# Interface variants of a minibinder against copper resistance protein B

## The starting interface

The starting design was a 69-residue minibinder that lay against copper resistance protein B through two helices and the loop between them.

Target sequence: MHITKQVCKMKRYTQLLAIGGMVSSLSGIAYAHEGHDAMMQMEMPAQQHMPVAAASPMDHSPHQRQTTVQQPSETEHGQHDHTREHGGQIYQSTQLDTAWLLDEDDKGTVKSKLKTWVGSDENKLFINADYAKAESEKSEQRIAALYSRNISDFWDVQAGVNYRYNAEHQVDKEQFEGVVGVHGMAQYFFETDAHLYAGQDQQWRFVLETERDFLLTQKLIMQPYLEMEWVLRDQSKYAAKTGLADAELGIKTRYEIVKNRVMPFIDVAYGYNKGRKATDWQEATDSKTGWIYGAGLTLKF

Starting binder sequence: MTDFEFYIQLVEKDLEMMPDGRPPYPRMKRILAVYIDQEREEARRLDPDVSEEDIAREFERLKRKFVDQ

On binder helix 1, Leu10, Lys13, Asp14 and Met17 gathered around target Leu215, while Phe6 and Tyr7 met the target's N-terminal segment. The connecting loop ran past target Tyr91, Trp117 and Asp121. Helix 2 presented Arg27 and Arg30 to target aspartates, then Ile31, Val34, Tyr35 and Gln38 to an aromatic patch formed by target Phe154 and Phe189.

All structures, and all gains, losses and ties in binding, were computed rather than measured. Each variant was built on and compared with the current lead, the best design up to that point.

## Helix 1 and the connecting loop

M17Y was predicted to bind worse than the starting design. Binder Met17 had rested against target Leu215 and Ile221; the tyrosine kept Ile221 but exchanged Leu215 for Met263. The binder moved, and its Gln9 lost a backbone hydrogen bond to target Gln218. A flexible methionine may fit this hydrophobic surface better than a rigid ring.

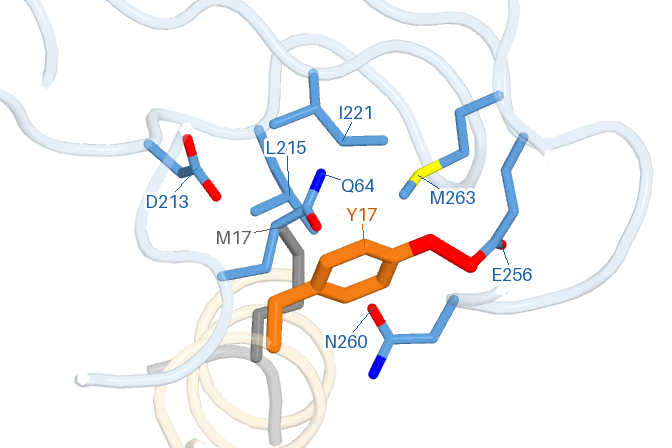
M17Y, with the old side chain in gray, the new one in orange, and target residues including Leu215, Ile221 and Met263 in blue. These views use one predicted model apiece and draw its polar contacts as dashes; the text goes by what most predictions agree on, which may be fewer bonds.

G21K left predicted binding essentially unchanged. Binder Gly21 had only grazed target Gln92, Ser93 and Trp117, and the lysine found no lasting partner. Neighbouring loop residues lost hydrogen bonds to target Gln92 and Trp117, apparently at little cost. The glycine was retained.

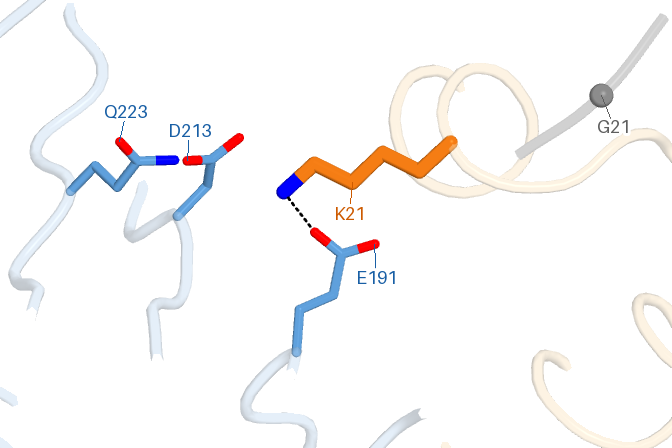
G21K near target Glu191, Asp213 and Gln223, with the old binder superimposed on the new pose.

Q9L had a neutral predicted effect and was not kept. Binder Gln9 had made a backbone hydrogen bond to target Gln218, and the leucine leaned against that same residue, so one modest contact may have replaced another.

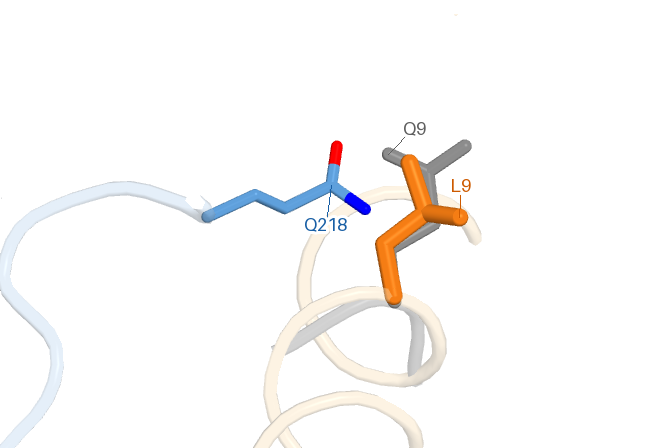
Q9L beside target Gln218.

With D3A, predicted binding was improved, and this variant became the current lead. Binder Asp3 had skimmed target Thr4, Gln6 and Val7, whereas the alanine settled against Val7. A small nonpolar group plausibly suits a valine neighbour better than a carboxylate does. The binder also repositioned, with its Asp20 trading target Trp117 for a salt bridge to Lys300, so the benefit may not have been wholly local.

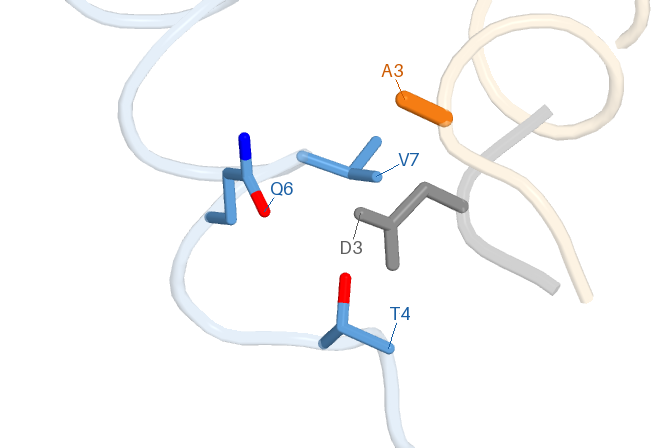
D3A with target Thr4, Gln6 and Val7.

## The contact faces of both helices

Q38E+E39F made the modelled interaction much weaker. Binder Gln38 had lain against target Phe189, but the glutamate only brushed Tyr188. Binder Glu39 had formed a salt bridge with target Lys11, and the phenylalanine made no consistent contact in its place. The binder adopted a different pose. A charge beside the aromatic patch and a lost ion pair were both plausible causes, and the variant did not separate them.

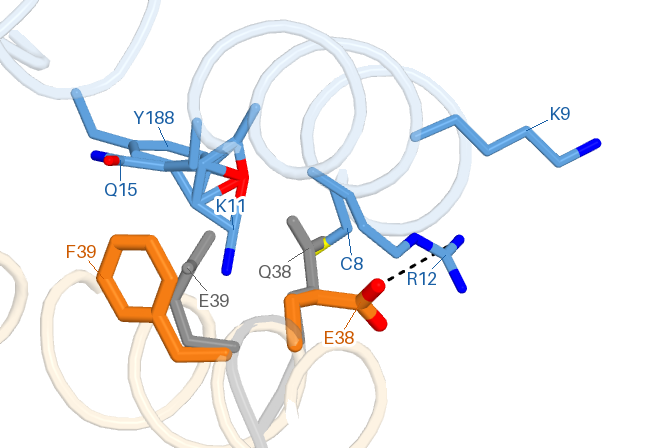
Q38E+E39F with target residues including Lys11 and Tyr188, the old binder overlaid on the new pose.

L10F+E42N was about as likely to bind as the current lead, by the model, and was set aside. Binder Leu10 had touched target Lys11, Leu215, Thr217 and Gln218, and the phenylalanine covered Leu215, Leu216 and Thr217. Binder position 42 gave up a marginal contact with target Thr14. Continued hydrophobic cover of the target's Leu215 loop may explain the tolerance.

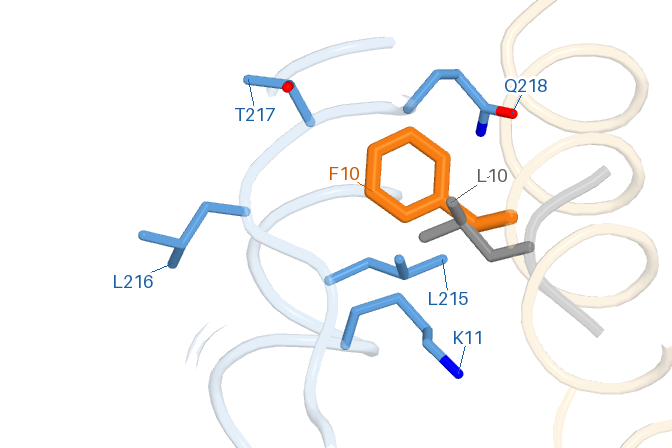
L10F against target Lys11 and Leu215 through Gln218.

The predicted effect of F6W was negative. Both rings sat against target Cys8, so the local contact did not explain the result. Accommodating the larger indole may have displaced the binder: its Met17 left target Asp213 and its Asp20 lost the salt bridge to target Lys300, although other loop contacts returned.

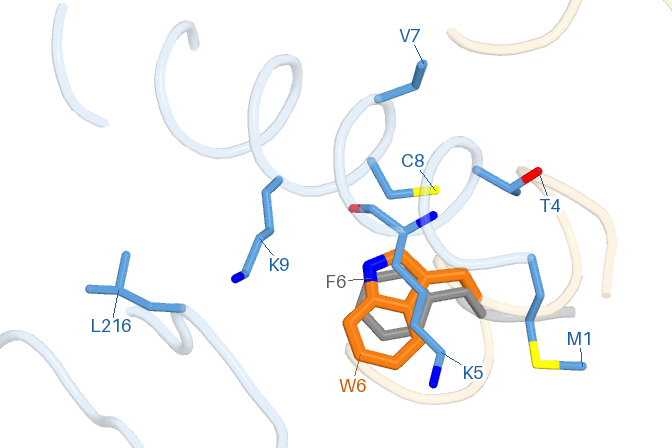
F6W among target residues including Val7, Cys8 and Leu216.

M18Y reduced predicted binding. Binder Met18 had no stable partner in the current lead, and the tyrosine only just reached target Met185. Meanwhile, binder Met17 parted from target Asp213, and binder Arg22 lost its hydrogen bond to the backbone of target Phe301. The ring seemed to disturb the fit while adding little of its own.

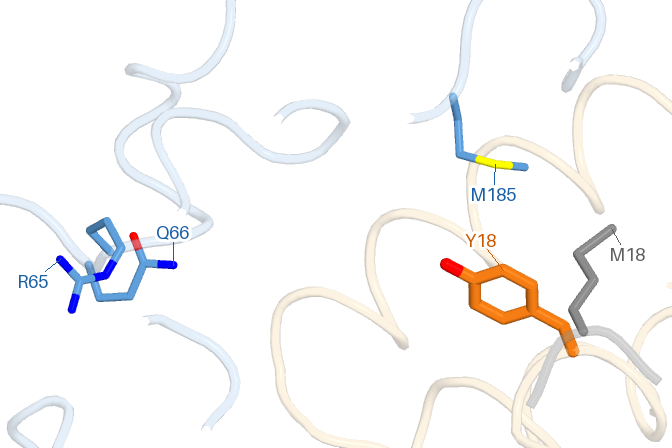
M18Y with target Arg65, Gln66 and Met185.

D14K+D47F was predicted to bind better, and both mutations joined D3A in the current lead. Binder Asp14 had lain against target Leu215, whereas the lysine, in a different overall pose, sat near the like-charged target Arg212. Binder position 47 held no persistent target contact before or after. These contacts offered no clear explanation. Removing a carboxylate from beside a leucine may have helped, but neither mutation was tested alone.

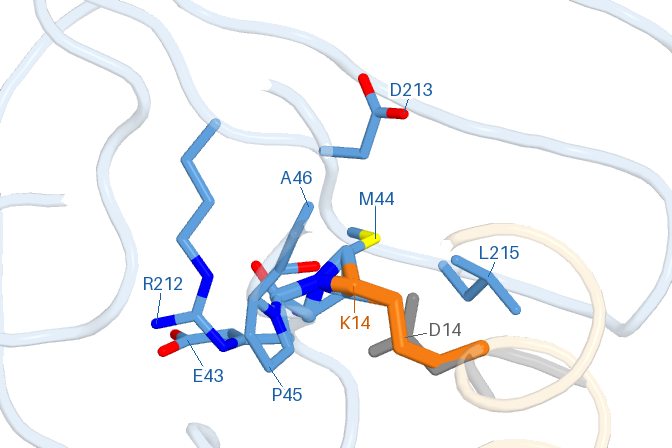
D14K with target residues including Arg212, Asp213 and Leu215, the old binder superimposed on the new pose.

Y7S+L46V produced no appreciable change in predicted binding and was not adopted. Binder Tyr7 and Leu46 had both touched target Met10 in the starting design, but neither engaged the target in the current lead. Their smaller replacements did not either, so there was probably little to lose.

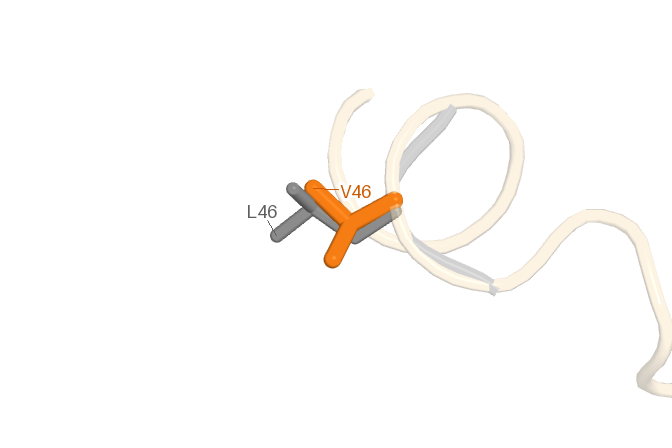
L46V, with the old binder overlaid on the new pose and no target residue near enough to draw.

For Y7L, the modelled interaction was about as strong as before, and the tyrosine stayed. Neither side chain made a sustained target contact. A small rearrangement brought binder Pro26 onto target Tyr91 and took binder Leu10 off target Leu215. Together with the serine variant, this suggested that position 7 was permissive in this pose.

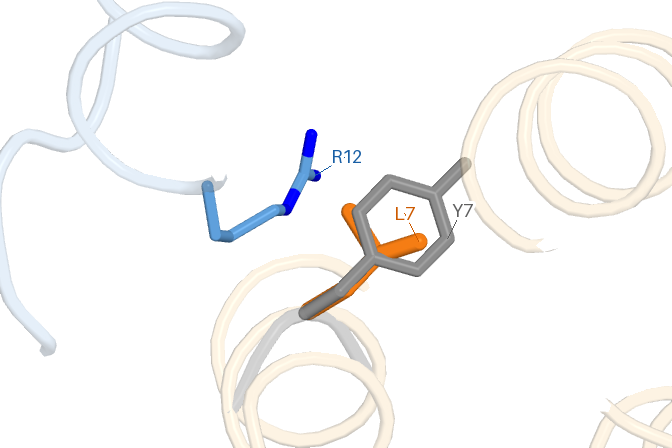
Y7L near target Arg12, with the old binder placed on the new pose.

## The acidic patch and its surroundings

R30K was predicted to bind about as well as the current lead and was not carried forward. Like the arginine, the lysine lay against target Asp153 and formed a salt bridge with it. Either cation appeared adequate here, although no uncharged residue was tried.

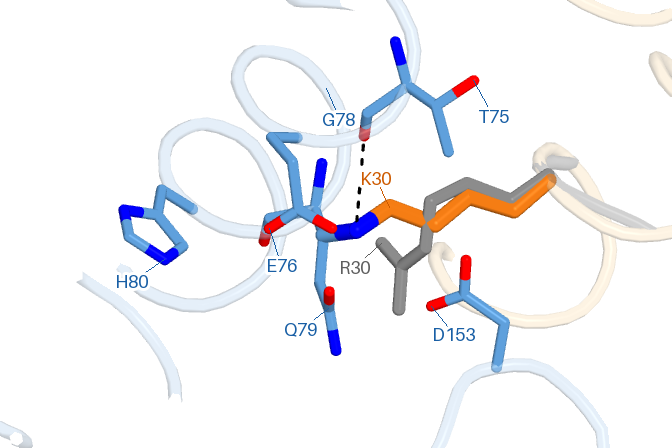
R30K with target Asp153 and nearby residues including Glu76 and His80, the old binder overlaid on the new pose.

Predicted binding was effectively unchanged by E42Y, leaving the current lead in place. Farther along helix 2, neither the glutamate nor the tyrosine engaged the target reliably. An added aromatic ring presumably offered nothing without a surface to meet.

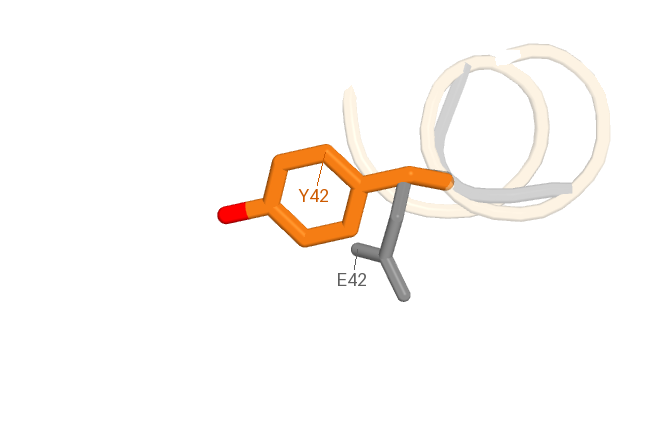
E42Y, with the old binder superimposed on the new pose and no target residue within drawing range.

Y25S strengthened the modelled interaction and was added to the current lead. In the binder loop, Tyr25 had rested against target Tyr91, Trp117 and Asp121. The serine kept the Tyr91 contact, gave up Trp117 and formed a hydrogen bond to Asp121. A short hydroxyl side chain may serve this carboxylate better than a bulky ring, though the accompanying change of pose could also have contributed.

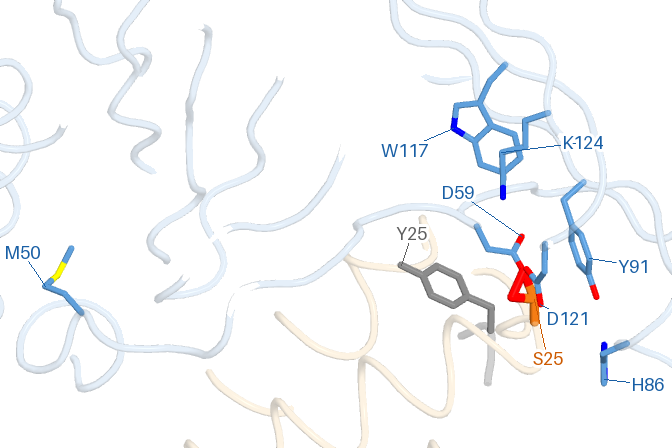
Y25S with target residues including Tyr91, Trp117 and Asp121.

Q9Y+M28L was less likely to bind, by the model. Binder position 9 contacted target Gln218 as either glutamine or tyrosine, and position 28 had no regular target partner as either methionine or leucine. The pose changed nonetheless. The direct contacts did not account for the decline, which could not be assigned to either mutation.

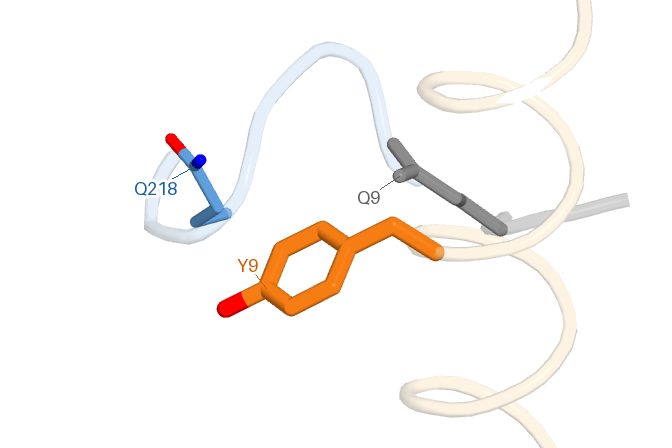
Q9Y beside target Gln218.

R22V+R27M had a negative predicted effect. Binder Arg27 had formed a salt bridge with target Asp156 and hydrogen bonds to the backbone of Ser152 and Asp153. Methionine occupied the same site and kept the backbone hydrogen bond to target Asp121, but could not supply those side-chain interactions. Binder Val22 lost the hydrogen bond that Arg22 had donated to the backbone of target Phe301. The loss of polar contacts at either position, or both, could have been responsible.

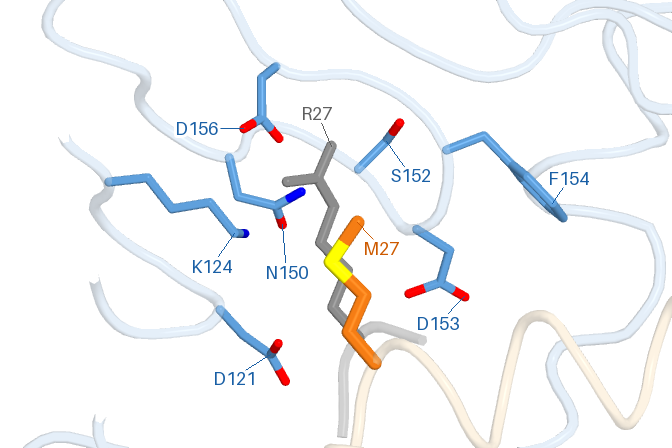
R27M among target residues including Asp121, Asn150, Ser152, Asp153 and Asp156.

## The interface as a whole

The best design of the series carried D3A+D14K+Y25S+D47F. It was predicted to bind far better than the starting design, and its interface was modelled with confidence.

Final binder sequence: MTAFEFYIQLVEKKLEMMPDGRPPSPRMKRILAVYIDQEREEARRLFPDVSEEDIAREFERLKRKFVDQ

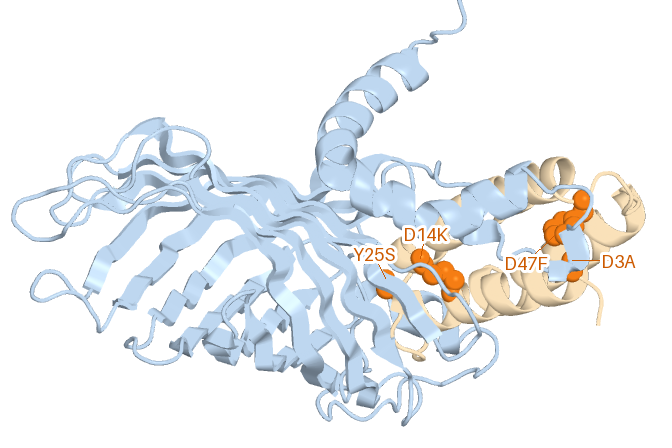
The whole final complex, with the target in pale blue, the binder in pale orange and the side chains that differ from the start as orange spheres.

The predictions favored a binder that matched hydrophobic patches and neighbouring charges together. On helix 1, Leu10 and Met17 covered the target surface around Leu215 and Ile221, flanked by salt bridges from binder Lys13 to target Glu256 and from binder Glu16 to target Lys259. Position 10 accepted phenylalanine within a double mutation, and position 3 did better with alanine than with aspartate. Binder Lys14 and Phe47 were supported only as a pair.

In the loop and at the start of helix 2, the preferred design offered polar partners to target aspartates: a small hydroxyl at position 25 for Asp121, arginine at 27 for Asp156, and a positive side chain at 30 for Asp153. Binder Asp20 and Arg22 held the target's C-terminal Lys300 and Phe301. The uncharged binder residues Met18, Ile31, Val34, Tyr35 and Gln38 covered the patch around target Phe154 and Phe189.

The predictions argued against larger aromatic side chains at binder positions 6, 17 and 18, against replacing Arg22 and Arg27 together with nonpolar residues, against Q9Y+M28L, and most strongly against Q38E+E39F. Variants at binder positions 7, 21, 42 and 46, which had little or no target contact when tested, offered no predicted advantage.